# Substitutions in a minibinder against a putative PDDEXK endonuclease

The target is a putative PDDEXK endonuclease from Endozoicomonas, with this sequence: MSINSRQKGAAAEREFCKELLSLADIKLVRNLEQTRSGGFDLIPENQAQAQSWPWAIEVKRYASVTDSKIHGWLKQAVEQAELADKTPVLAYRADRQEWKVMLPVGQWNITPVPRGVEAYQWVTVDMGLASVVLAGSLNLQTTESMHRR

The starting design is a minibinder of 63 residues: MSRRPKRPLTPAAMRMLGAIIELAAERGSDFSVQDPDGGRYTQREIYELYRAWRARERARRRR

Predicted structure:
Amino acid sequence: MSINSRQKGAAAEREFCKELLSLADIKLVRNLEQTRSGGFDLIPENQAQAQSWPWAIEVKRYASVTDSKIHGWLKQAVEQAELADKTPVLAYRADRQEWKVMLPVGQWNITPVPRGVEAYQWVTVDMGLASVVLAGSLNLQTTESMHRR
Amino acid sequence: MSRRPKRPLTPAAMRMLGAIIELAAERGSDFSVQDPDGGRYTQREIYELYRAWRARERARRRR
């Protein structure tokens, strides 16, 4: 069961990263040195961006999506974000639908990250809005590193 | 996907949502807000909270 999920996970991540690069000019790559307990962390290839990247993004691509699946994926995203001391993000897509991205309400630019899935309310947005939020929150690195917004 | 709402949105949450609400309006995009158990806020509830939050922010800035 997990072998096919791992291959689908890698393809889903590449698809998500390709779209984000197109929308926000942020190149995310898989962190090949991450632990075995989760998937691969997605981090910016750019070192300055990577150093300040606050997001732990879980990416799911399945034939269909249900509320029960989403709930489980949110728990996973929160658990992985807690391990990485980052803010959880869930991106998911059903086969014939567009990507949806779930962002925590009230927690986007705050460290340390709150504990537990029940600490969050979630906003669900499309990739266009998500790309602005994910890129805009990099203002933590500040000023001249991006030279424009 | 509908469950009853579990928690009200706080002023801090509205500050962070404000950018999403403004961007969604500009782009004609949709968004939704929910608790982790699937409790949802209606569009009317979100916009009423946003309007109230903006009024408070305008009053605060005048001081």

The site centres on a target strand running from Q121 to V125. Beside it lies a hydrophobic surface that includes V105 and W108 in a loop and L129, V132 and V133 in a helix. The binder's first strand pairs with the target strand through backbone hydrogen bonds from S32 and Q34, while its first helix lays A13, M16, L17, I20 and L23 across the hydrophobic surface.

All structures and binding effects described here come from computation, not experiment. Each mutant is compared with the reference, meaning the best design so far.

## A to L at position 12, A to W at 24, P to A at 36

This mutant is a far poorer predicted binder than the starting design. Binder A12 and A24 only graze target G106 and L129, respectively, whereas P36 rests on target V117 and W122. The mutant cannot be placed reliably, so crowding at the helix and lost proline packing both remain possible causes.

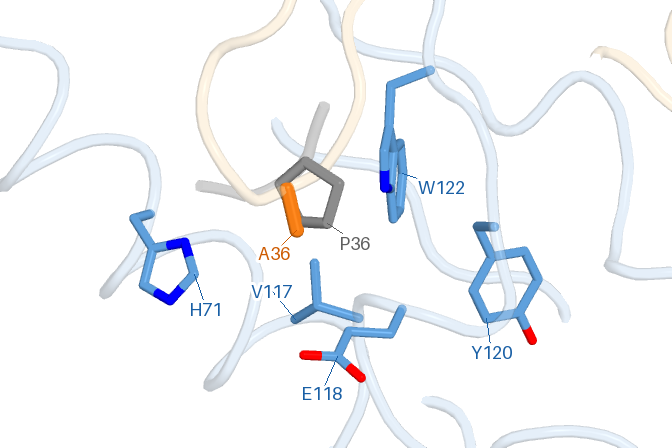
P to A at binder position 36, with the old side chain gray, the new one orange and target residues, including V117 and W122, blue. Throughout, dashed lines are the polar contacts of just the one model drawn; the discussion ignores those that don't recur across predictions.

## M to T at position 16, P to F at 36, Y to I at 41

These substitutions make a much poorer predicted binder. In the reference, M16 lies against target G106 and W108, P36 meets target V117 and W122, and Y41 brushes target Q121. No dependable complex emerges. Threonine is shorter and more polar than methionine and may suit W108 less well, but its effect is not isolated.

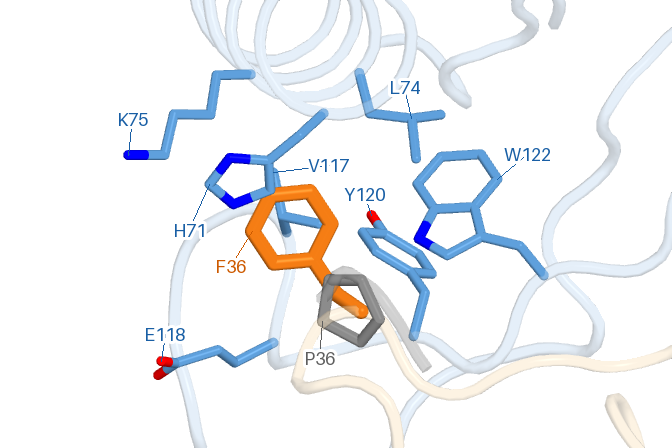
P to F at binder position 36, with target V117, E118, Y120 and W122.

## I to T at position 20

The mutant is a poorer predicted binder. From the first helix, I20 reaches target W108 and V133, while T20 contacts target L129 instead. The substitution shrinks the side chain and brings a hydroxyl into nonpolar surroundings, which suggests that this position needs hydrophobic bulk.

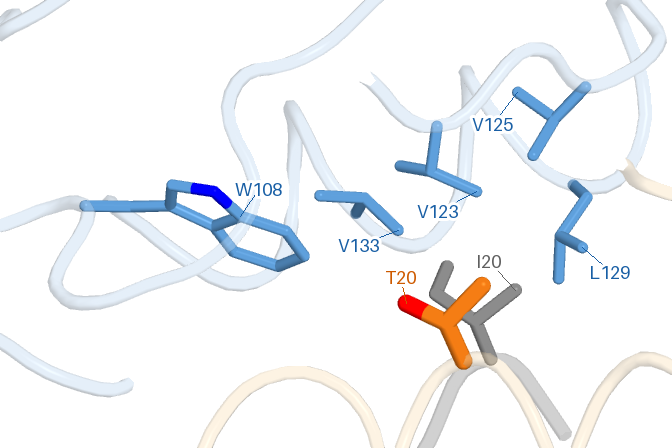
I to T at binder position 20, with target W108, L129 and V133.

## L to F at position 9

The result is a far better predicted binder, which becomes the reference. L9, in the loop before the first helix, scarcely reaches target V105 and Q121. F9 packs against Q121, and binder M16 gains a contact with V105. The broad, flat ring plausibly covers the glutamine more fully and helps seat the adjoining helix.

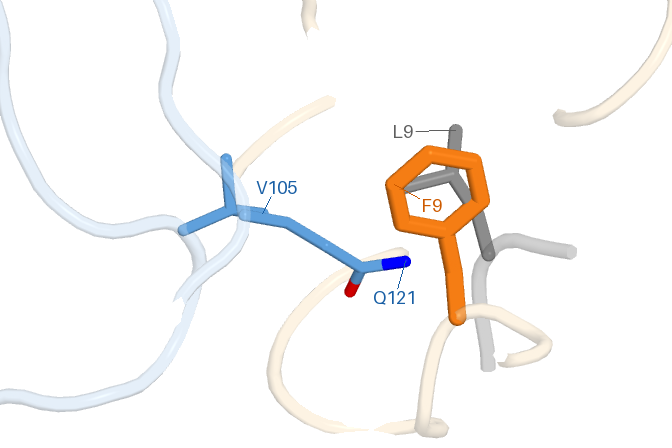
L to F at binder position 9, with target V105 and Q121.

## R to E at position 7, Q to I at 34, P to L at 36

This combination is a poorer predicted binder than the F9 reference, and it sits differently on the target. R7 hydrogen-bonds to the target backbone at E118 and A119 and, through its own backbone, to Q121. E7 instead makes a backbone bond to target N109, while binder P8 takes up Q121. I34 retains the contacts with target M102 and W122, but L36 leaves target V117, E118 and Y120 for W108 and I110. Placing a negative charge near E118 may contribute to the shift.

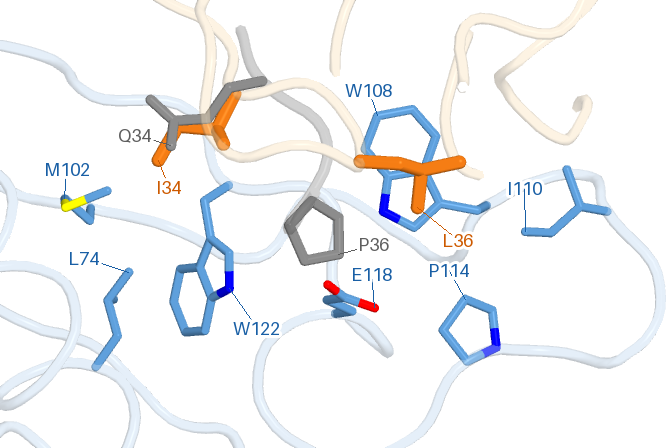
P to L at binder position 36 and Q to I at 34, with the old binder overlaid on the new pose beside target M102, W108, I110 and W122.

## S to T at position 32

Predicted binding is essentially unchanged, and serine stays. Both residues pair with target T124 backbone to backbone, a bond that threonine's extra methyl group apparently leaves undisturbed.

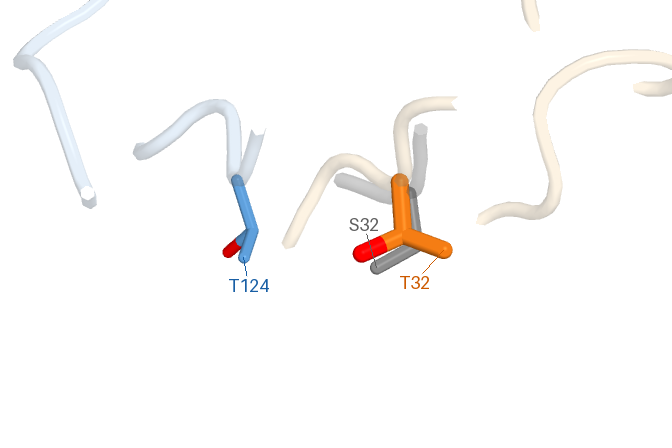
S to T at binder position 32, with target T124.

## F to K at position 9, L to V at 23, S to W at 32

A far poorer predicted binder results, with no trustworthy placement on the target. The substitutions remove the ring lying on target Q121, shorten a helix side chain that reaches target L129, V132 and L138, and add bulk opposite target T124. Any of these could be responsible.

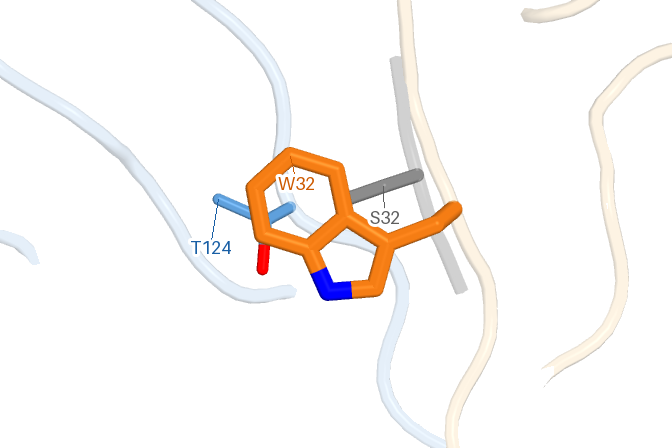
S to W at binder position 32, with target T124.

## P to Y at position 8, A to M at 24, Q to I at 34

The mutant is a much poorer predicted binder. In the reference, P8 and A24 lightly touch target Q121 and L129, respectively, and Q34 contacts target M102 and W122. The new arrangement is too uncertain to interpret. Because I34 preserves those contacts in an earlier mutant, the larger residues at 8 and 24 are plausible, though unproven, causes.

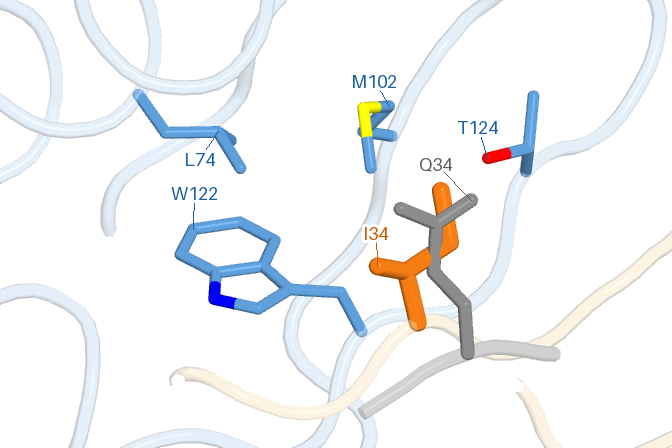
Q to I at binder position 34, with target M102, W122 and T124.

## E to A at position 22, Q to V at 34, P to A at 36

Together these give a far poorer predicted binder. Position 22 has no persistent target contact before or after. V34 keeps the backbone bond to target W122 but loses the packing on M102, and A36 retains only E118 of the proline's three target partners. Strand pairing therefore survives while the packing around it thins, which may account for the decline.

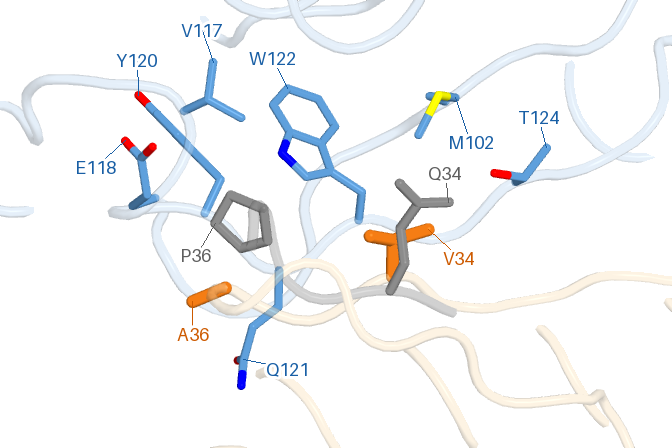
P to A at binder position 36 and Q to V at 34, with target M102, V117, E118, Y120 and W122.

## F to W at position 9, R to N at 15, S to A at 29

This mutant is a much poorer predicted binder. W9 adds target V105 to the existing Q121 contact, but binder A13 and L17 lose V105 and M16 loses target P104, as though the larger ring displaces the helix. A29 also lacks the hydroxyl with which serine bonds to target D126. Position 15 makes no lasting contact in either form, although asparagine is generally less suited to helices. These effects cannot be separated.

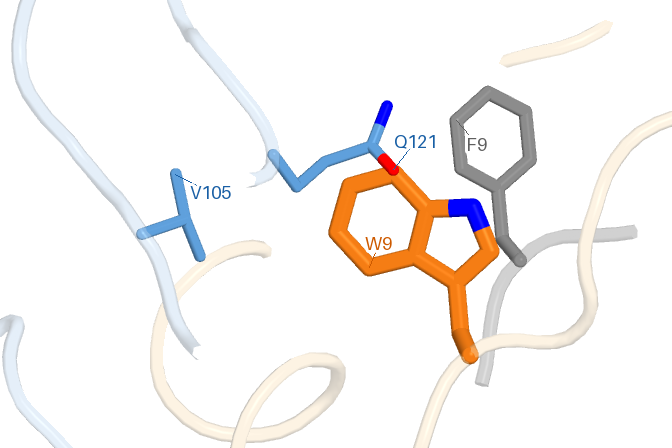
F to W at binder position 9, with target V105 and Q121.

## R to V at position 40

The mutant is a comparable predicted binder, and the reference stands. R40, in the second strand, forms a salt bridge with target D67, whereas valine makes no steady contact. The bridge seems to contribute little overall, as is common for charge pairs exposed to water.

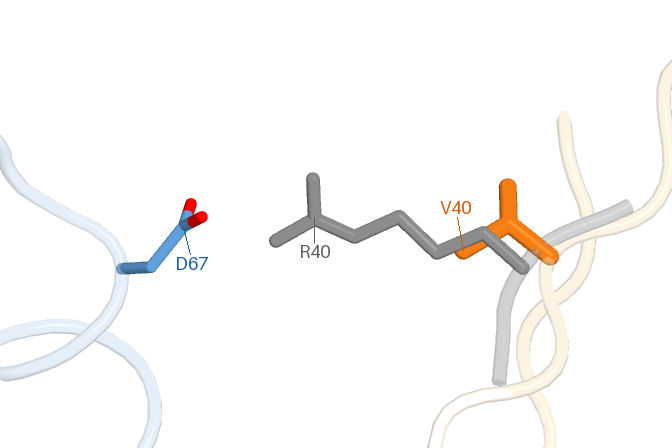
R to V at binder position 40, with target D67.

## A to Y at position 13

This single substitution yields a far poorer predicted binder. A13 points its methyl group from the helix onto target V105, and with tyrosine no credible complex is found. The helix probably approaches the target too closely here to accommodate a ring.

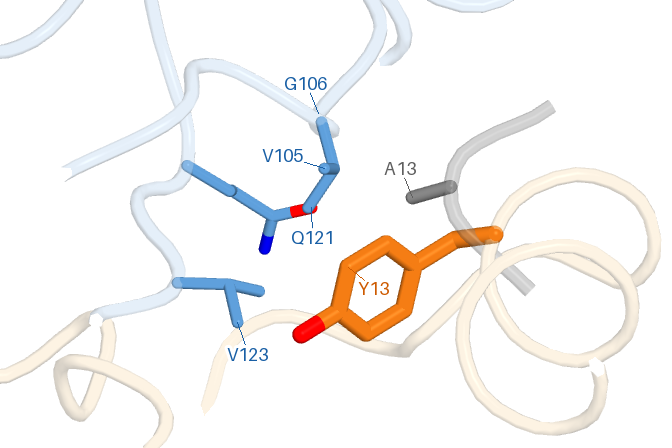
A to Y at binder position 13, with target V105, G106, Q121 and V123.

## R to K at position 27

Predicted binding stays about level, so arginine is retained. R27, in the first helix, skims target G128, L129 and V132, while K27 settles against G128. Both side chains are long, flexible and positive, and they appear interchangeable here.

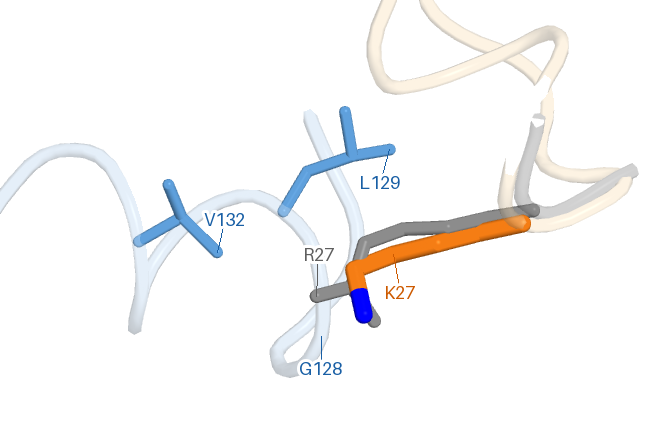
R to K at binder position 27, with target G128, L129 and V132.

## R to H at position 7

The mutant is neither a clearly better nor a clearly poorer predicted binder and is not carried forward. Arginine's hydrogen bonds to target E118, A119 and Q121 give way to histidine packing on target W108 and I110. The loop may be trading one set of contacts for another of similar worth.

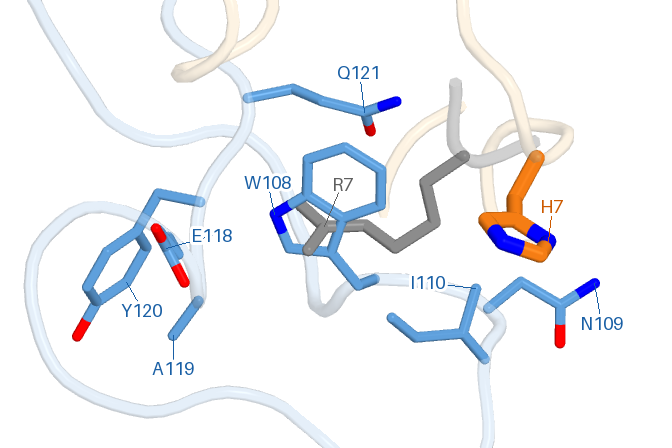
R to H at binder position 7, with target W108, I110, E118, A119 and Q121.

## T to D at position 10, M to F at 16, P to R at 36

This mutant is a better predicted binder, and all three substitutions enter the reference. M16 contacts target P104, V105 and W108, whereas F16 covers V105, W108 and V123, a nonpolar patch well suited to an aromatic ring. R36 lies along target E118, A119 and Q121, in place of proline's V117, E118 and Y120. Its charge may complement E118, although no salt bridge is modelled. Neither loop residue at position 10 engages the target steadily.

Elsewhere, binder P8 gains a backbone bond to target Q121, R7 loses its bonds to target E118 and Q121, and I20 loses contact with target V123. No single substitution can be credited with the net gain.

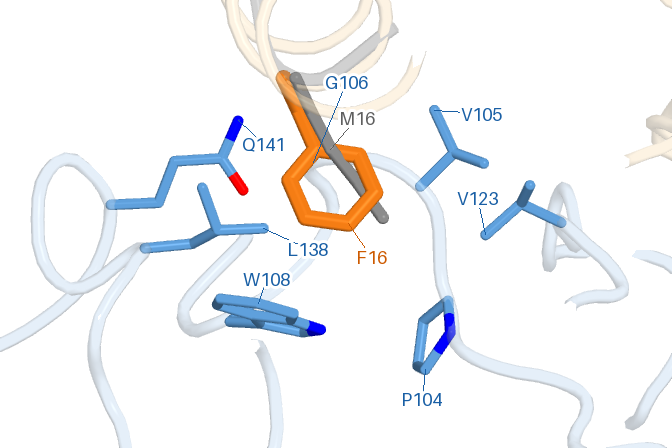
M to F at binder position 16, with target P104, V105, W108 and V123.

## A to T at position 13, L to I at 23, A to F at 24

Against the updated reference, this is a far poorer predicted binder. In that reference, A13 lies just within reach of target V105, G106 and Q121, L23 rests on target L129 and V132, and A24 grazes L129. The mutant has no well-defined position on the target. Enlarging both alanines may crowd the interface, and the β-branched threonine and isoleucine may also weaken the helix.

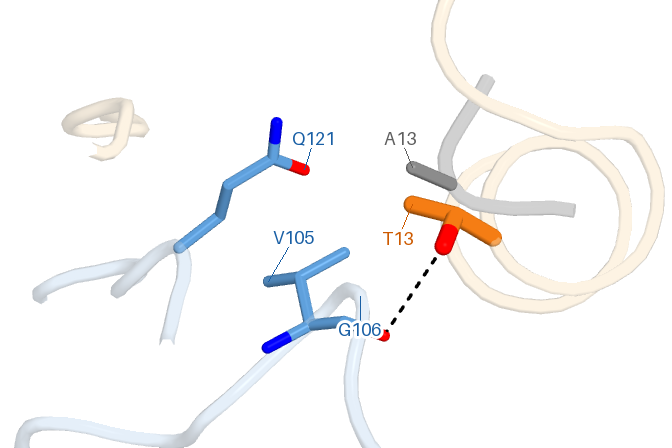
A to T at binder position 13, with target V105, G106 and Q121.

## The final design and what the target favors

The best design carries L to F at position 9, T to D at 10, M to F at 16 and P to R at 36. It is a far better predicted binder than the start, and its interface is modelled with confidence.

Its sequence is: MSRRPKRPFDPAAMRFLGAIIELAAERGSDFSVQDRDGGRYTQREIYELYRAWRARERARRRR

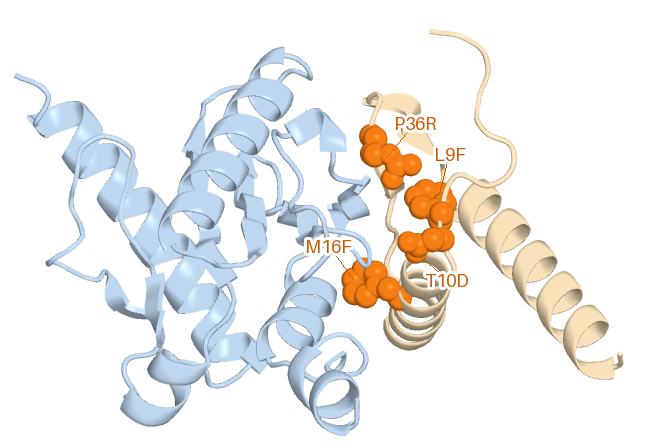
The final complex, with the target pale blue, the binder pale orange and the side chains that differ from the start as orange spheres.

The predictions favor a binder that combines strand pairing with a hydrophobic helix face. Binder S32 and Q34 bond to the backbone of target T124 and W122, F31 and V33 cover target V123, and P8 and D35 hydrogen-bond to target Q121. On the helix, F16, L17, I20 and L23 supply nonpolar side chains for target V105, W108, V123, L129 and V132. The clearest single gain is phenylalanine at binder position 9, against Q121. F16 and R36 are supported only as a group with D10.

The predictions disfavor a small polar residue at binder position 20 and a bulky one at 13. Less certainly, since the evidence comes from combined substitutions, they argue against enlarging A24, replacing F9, or trimming the side chains at 34 and 36. There is more freedom at positions 7, 27, 32 and 40, where histidine, lysine, threonine and valine, respectively, leave predicted binding about the same.